Side-chain choices for a minibinder against an Actinomycetes esterase

This site on an Actinomycetes esterase mixes exposed hydrophobic side chains with acidic and polar ones. A binder has to cover the greasy patches without stripping water from charged groups and leaving them unpaired. The candidate here is a 63-residue minibinder that meets the site with two helices.

Target sequence: MTNASQYAPVELIATEIDEDAVVRSDPDRMRSAPIVLLLHGLGSDEDDLAGLVPFLPTDFTYASLRGIYRYVQGYAWFEMPMDPARPEALQASAAAVESWSAAQDAPVVGAIGFSQGGALALQLLRRDPHAVDFVVNLSGFPFPAPMLGDSALAEVSPPVLWGHGGMDPHFADGREEAVRDFLSTHTRLEEERRPQLGHAVDEVELRALASFLQRRAADTRG

Starting binder: GEAERRRMLRLLAAFLEGRIARLEVIASVFAADGSPEGNPIAASARTDIRATKVHLSSTRRQL

Predicted complex (target, then binder):
């Protein structure tokens, strides 16, 4: 079901991340503690993934960002379906996130993205393999075109957790294998595949996510 | 423990409920295009709602 007519268009509403929309887990600590980004899916907003923070390690602070495109009554990072010839919206969103990250007092060390937000988290690494130290890709997929930075990404091979459902239609028709092939050749991939899960996150994925983050925090201290 | 598991399941249920609510808005906005067959955006949203409700029911049964 990759028919362009099943998706509404997006409308660009900003060139930068809306600072007033950022949801911060701990604003006081965020000036000095390492920051992990939360990047929502199509048609969602900055409150969505912020709801997961209570189950995530407090070694990091979390900043949930709002997409720079409007999608219906919510927000987006880029239009769907993805057109391999048209990466411009994804690149604009990545640039906005990079600019926001560079303006923070503490380092942005990771990104957690759901669906198209996972694609954005991966795009940060494809633009600069040191943009963050790690990515959590929940039900997301890389933009389906080569990027100039892909060779460098493969050399750095940063840790990436990919959580996804075996019933998720986004990974039907060979797409699951294509995503696995990309991630396994460009990242230090950890895969959490949930056979009976659709386009969602379950308890096992949340535990895998928390464990992954705990190990990243231990790497930083250690 | 069991208390932490239940808190996690309640938050997952809320996440799924939020997704359903956003999809309902999409289905509503595009349902009024006048097509006899229905708008494909609304139809796709309704399909996603049904699938998401299955996951929500499964999550609630674990509570």
């Amino acid at each position: 079901m990759t028919n362009a007519s099943q998706y509404a268009p997006v409308e660009l509403i900003a060139t930068e991340i809306d600072e007033d929309a950022v949801v911060r887990s701990d604003p006081d600590r965020m000036r000095s503690a390492p920051i992990v980004l939360l990047l929502h899916g199509l048609g969602s907003d900055e409150d969505d993934l912020a709801g997961l923070v209570p189950f995530l390690p407090t070694d990091f602070t979390y900043a949930s960002l709002r997409g720079i495109y409007r999608y219906v009554q919510g927000y987006a990072w880029f239009e769907m379906p993805m057109d391999p010839a048209r990466p411009e919206a994804l690149q604009a969103s990545a640039a906005a996130v990079e600019s926001w990250s560079a303006a923070q007092d503490a380092p942005v060390v990771g990104a957690i993205g759901f669906s198209q937000g996972g694609a954005l988290a991966l795009q940060l690494l494809r633009r600069d393999p040191h943009a963050v130290d790690f990515v959590v890709n929940l039900s997301g997929f890389p933009f389906p075109a080569p990027m100039l930075g892909d060779s460098a990404l493969a050399e750095v091979s940063p840790p990436v957790l990919w959580g996804h459902g075996g019933m998720d239609p986004h990974f039907a028709d060979g797409r699951e294998e294509a995503v696995r092939d990309f991630l396994s050749t460009h990242t230090r991939l950890e895969e959490e595949r949930r056979p009976q899960l659709g386009h969602a996150v379950d308890e096992v994925e949340l535990r895998a996510l928390a464990s992954f983050l705990q190990r990243r925090a231990a790497d930083t201290r250690g | 423990g069991e208390a932490e598991r239940r808190r996690m399941l309640r938050l997952l249920a809320a996440f799924l409920e939020g997704r359903i609510a956003r999809l309902e808005v999409i289905a509503s906005v595009f349902a009024a295009d006048g097509s006899p067959e229905g708008n494909p955006i609304a139809a796709s949203a309704r399909t996603d709602i049904r699938a998401t409700k299955v996951h929500l029911s499964s999550t609630r049964r674990q509570l």

All structures and binding effects below are computed rather than measured, so they may be mistaken. Each variant is made from the parent, meaning the best design so far, and every edit is to the binder.

Variant 1. In terms of predicted binding, M to W at position 8 is a step backward from the parent. In the first helix, the methionine lies against target F55, E203, L206 and R207, while tryptophan keeps only F55 and L206. A rigid ring probably follows this surface less well than a flexible chain. Binder H55 also loses target L197. Methionine stays.

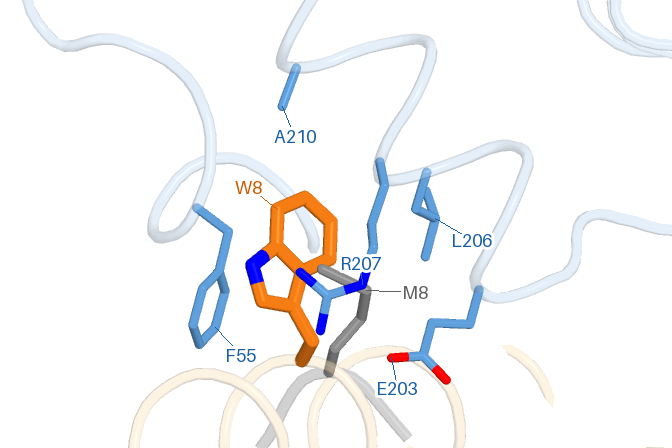
M to W at position 8, with the old side chain gray, the new one orange, and target F55, E203, L206, R207 and A210 blue. Here and below, any dashes link polar atoms that lie close in one sampled model; the text counts only contacts that most of the models share.

Variant 2. Against the target, the variant with E to Q at position 37 and T to I at position 52 is predicted to perform better than the parent. Both sit in the second helix, where position 37 has no stable contact before or after and I52 newly grazes target H199. Binder R19 trades target H199 for F114 and a salt bridge with D48, and binder R22 gains a bridge to target D45. Shedding a negative charge may suit this acidic site, but neither edit can be credited alone. Both are carried forward.

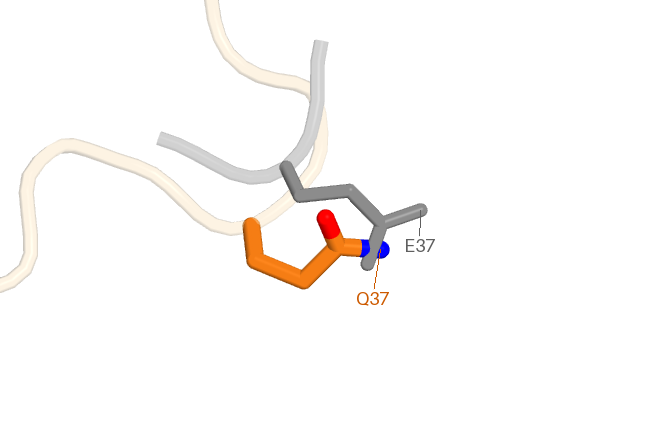
E to Q at position 37, with no target residue near enough to draw.

Variant 3. Changing V to A at position 25 should leave predicted binding about the same. Valine rests on target Q73, which alanine hardly reaches. Binder V29 picks up Q73, perhaps compensating, although a few other contacts fade. The parent is unchanged.

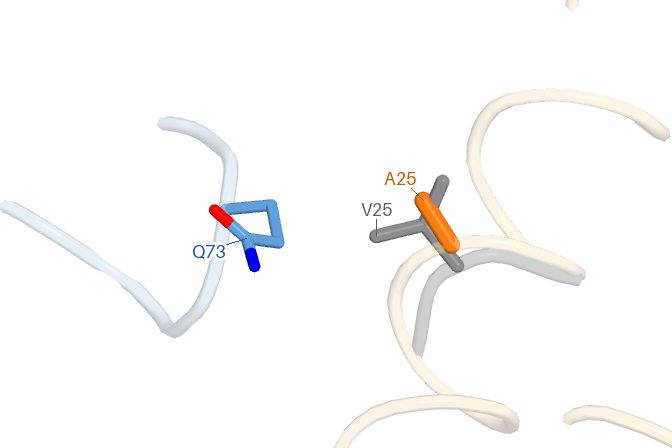
V to A at position 25, beside target Q73.

Variant 4. For modelled binding, I to F at position 41 is a large step backward. Both side chains lie along target Q6, Y7 and A8, so those contacts don't explain the drop. The larger ring may shift the binder, which would fit the loss of the bridge from binder R19 to target D48. Isoleucine stays.

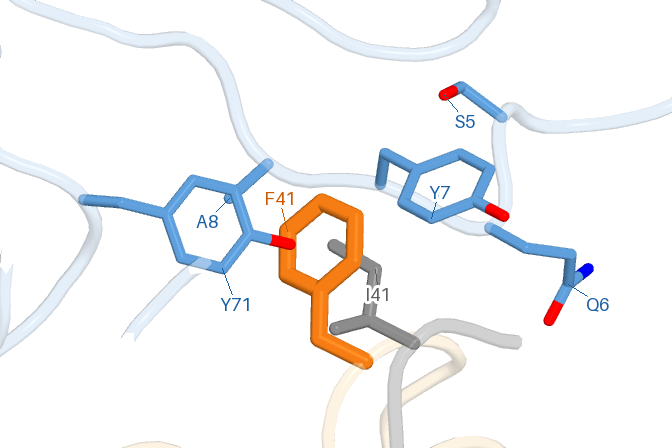
I to F at position 41, with target S5, Q6, Y7, A8 and Y71.

Variant 5. The variant with L to M at position 11 and V to F at position 29 is expected to perform worse than the parent. Binder M11 keeps target F55 and adds P54, while F29 meets target V72 as valine did. Elsewhere, binder R7 loses a hydrogen bond to the target's P54 backbone, and R19 loses its salt bridge. Either edit could be responsible, and neither is kept.

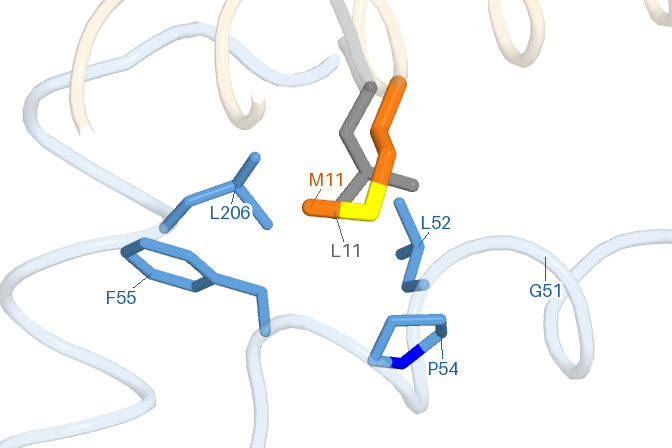
L to M at position 11, near target G51, L52, P54, F55 and L206.

Variant 6. Changing M to V at position 8 should make predicted binding weaker. Valine holds target F55 but gives up E203, L206 and R207. Binder R5 gains a bridge to target E203, though it also nears the like charge of R207. Together with the tryptophan result, this suggests that position 8 needs both reach and flexibility. The edit is dropped.

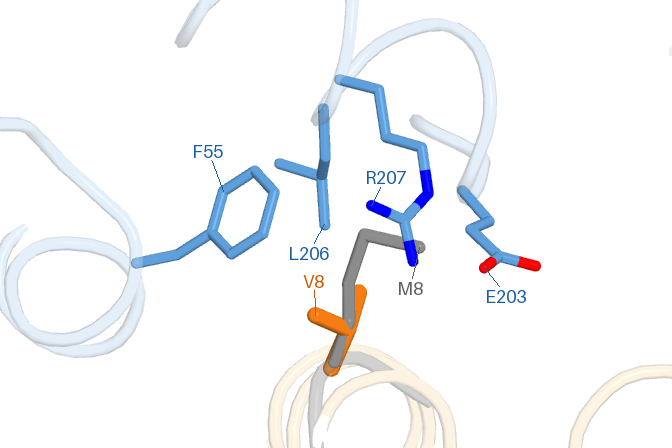
M to V at position 8, with target F55, E203, L206 and R207.

Variant 7. In computed binding, L to Q at position 9 is neither a gain nor a loss. Both residues touch target E203, and glutamine adds a hydrogen bond to it. That bond may merely replace one with water. Leucine stays.

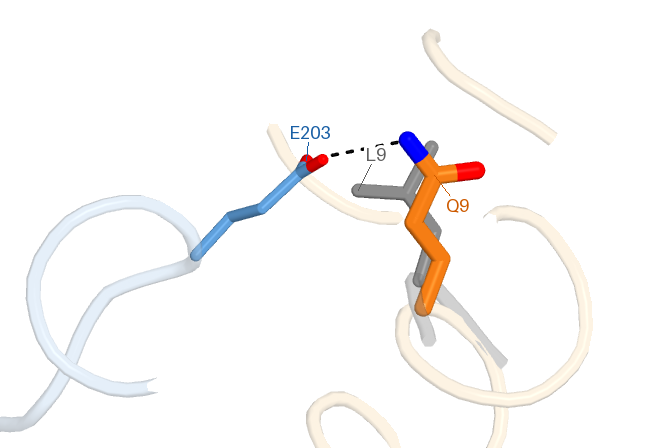
L to Q at position 9, beside target E203.

Variant 8. Against the target, the variant with P to R at position 40 is predicted to outperform the parent. Proline touches target A4 and S5, and arginine only S5, while binder R19 swaps its salt bridge for a hydrogen bond to the target's H199 backbone. These contacts offer no clear explanation, but removing proline may steady the second helix. This becomes the parent.

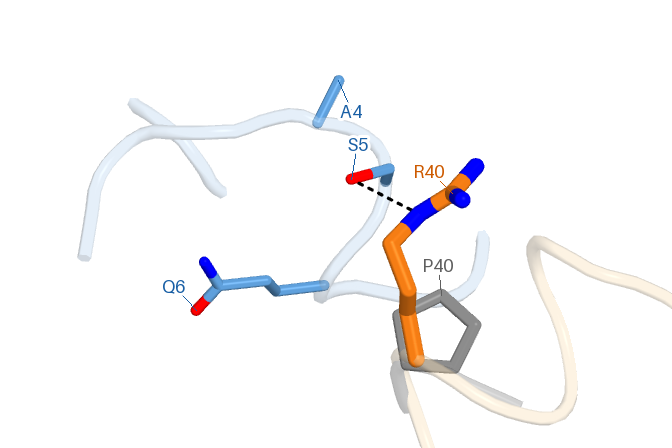
P to R at position 40, with target A4, S5 and Q6.

Variant 9. Changing I to N at position 26 is expected to make binding much weaker. Asparagine still meets target V72, but a polar amide is probably a poor replacement for a hydrocarbon against valine. Farther along the helix, binder E4 and L12 lose target F55 and V201, respectively. Isoleucine stays.

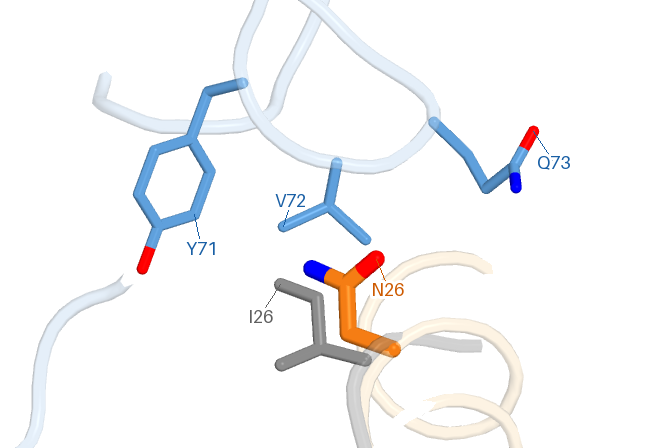
I to N at position 26, near target Y71, V72 and Q73.

Variant 10. In terms of predicted binding, L to P at position 9 with F to Y at position 30 is a major setback. Tyrosine preserves the contacts with target A8 and V72, whereas proline loses target E203, and nearby binder M8 and L12 lose contacts too. Proline disrupting the first helix is a plausible cause, though tyrosine is not tested alone. Both edits are dropped.

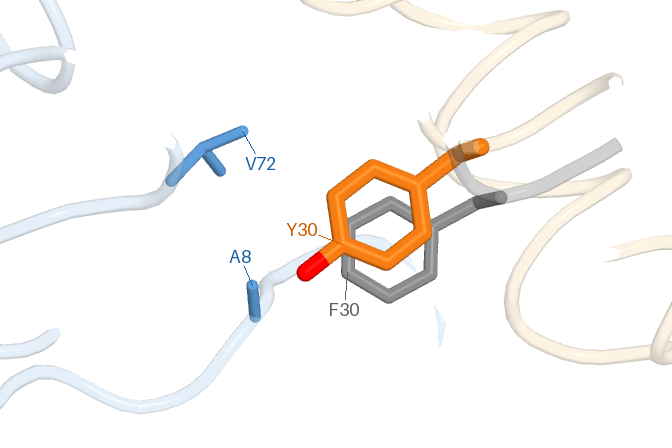
F to Y at position 30, with target A8 and V72.

Variant 11. The variant with F to I at position 30 is modelled as performing on par with the parent. Isoleucine keeps target V72 and loses A8, while binder I26 and V29 gain target G43 and Q73, respectively. A smaller hydrophobic residue seems sufficient here, but the parent stands.

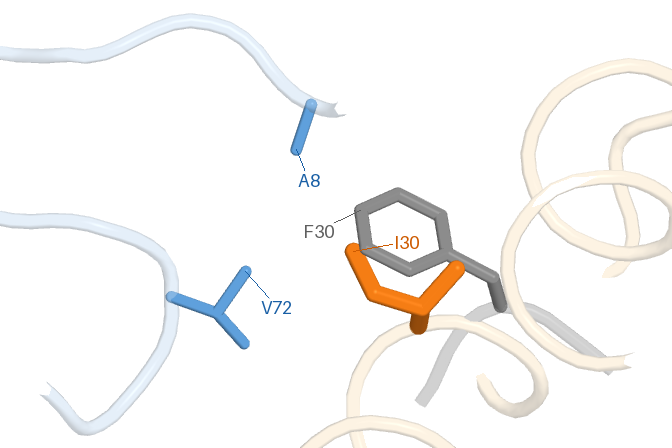
F to I at position 30, with target A8 and V72.

Variant 12. Changing L to N at position 9 should make no real difference to predicted binding. A hydrogen bond to target E203 replaces leucine's packing against it. As with glutamine, the new bond brings no evident advantage, and leucine remains.

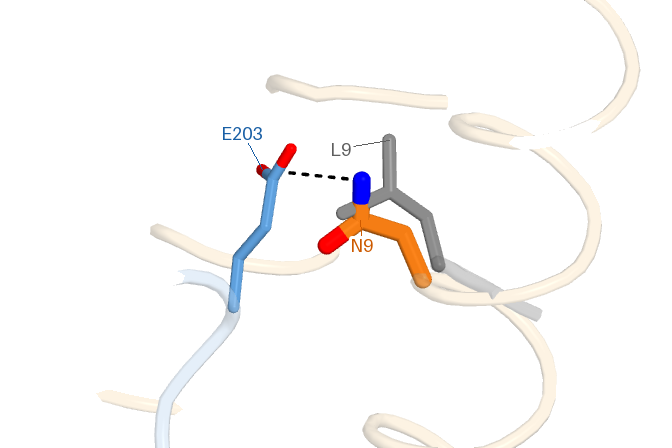
L to N at position 9, beside target E203.

Variant 13. For computed binding, R to Y at position 7 is neither an advance nor a retreat. Arginine has no lasting target contact in this parent, while tyrosine reaches target P54. That contact may be too peripheral to matter, and the edit is not kept.

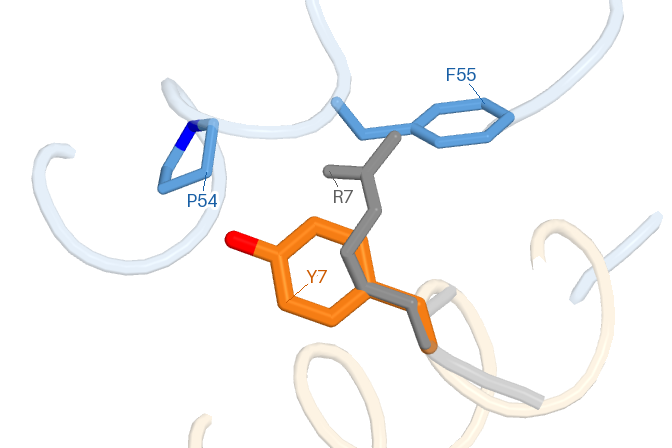
R to Y at position 7, near target P54 and F55.

Variant 14. The variant with L to A at position 9 and R to A at position 40 is predicted to fare worse than the parent. Position 9 loses target E203, and position 40 goes from resting on target S5 to just brushing S5 and Q6. Alanine suits helices, so lost packing is a likelier cause than lost helicity, though the two edits cannot be separated. Neither is carried forward.

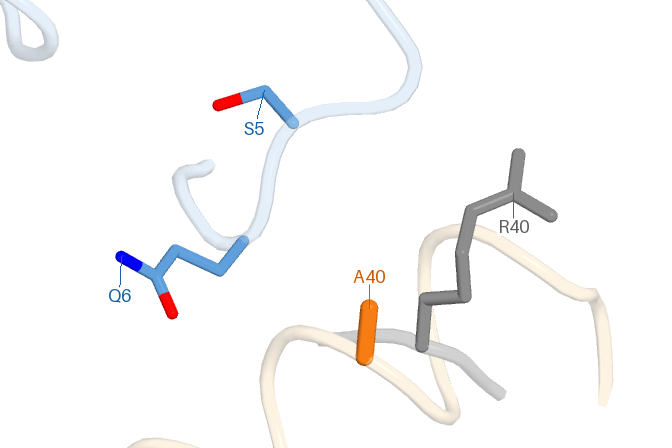
R to A at position 40, with target S5 and Q6.

Variant 15. Changing L to F at position 12 should make predicted binding tighter. Phenylalanine keeps target D202 and E203, gives up V201, and gains F55 and L206. The ring probably covers this hydrophobic patch more fully, even as binder M8 loses target E203 and L206. Binder F15 also gains target G51, and binder R19 regains its bridge to target D48. The edit is kept.

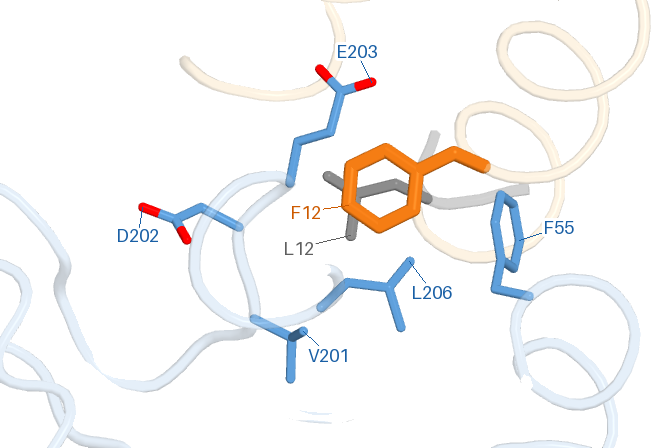
L to F at position 12, with target F55, V201, D202, E203 and L206.

The best design is variant 15, which combines E to Q at position 37, T to I at position 52, P to R at position 40 and L to F at position 12. It is predicted to bind far better than the start, and its interface is modelled with confidence.

Final binder: GEAERRRMLRLFAAFLEGRIARLEVIASVFAADGSPQGNRIAASARTDIRAIKVHLSSTRRQL

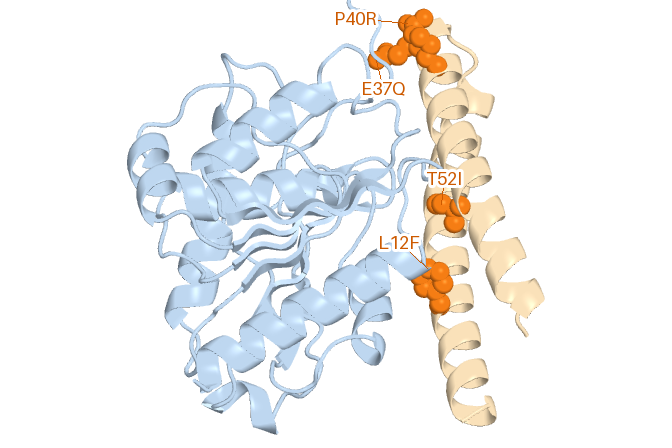
The final complex, with the target pale blue, the binder pale orange, and side chains that differ from the start as orange spheres.

For this target, the predictions favor two hydrophobic clusters with positive charge between them. Binder M8, L11 and F12 gather around target F55, with binder F15 alongside. Phenylalanine is preferred to leucine at position 12, and methionine to tryptophan or valine at position 8, although that comparison uses parents with L12. In the middle, binder R19 and R22 pair with target D48, and R22 also with D45. Neither arginine is edited, and the R19 bridge appears in better and worse variants alike.

At the other end, the predictions favor nonpolar side chains near target V72 and A8, especially isoleucine at binder positions 26 and 41. They also prefer arginine to proline at position 40, and Q37 and I52 as a pair. Binder positions 7, 25 and 30 tolerate the single edits tried, as does position 9, where both still reach target E203. They argue against a polar residue at 26, a bulky ring at 41 and, less certainly, proline within the first helix.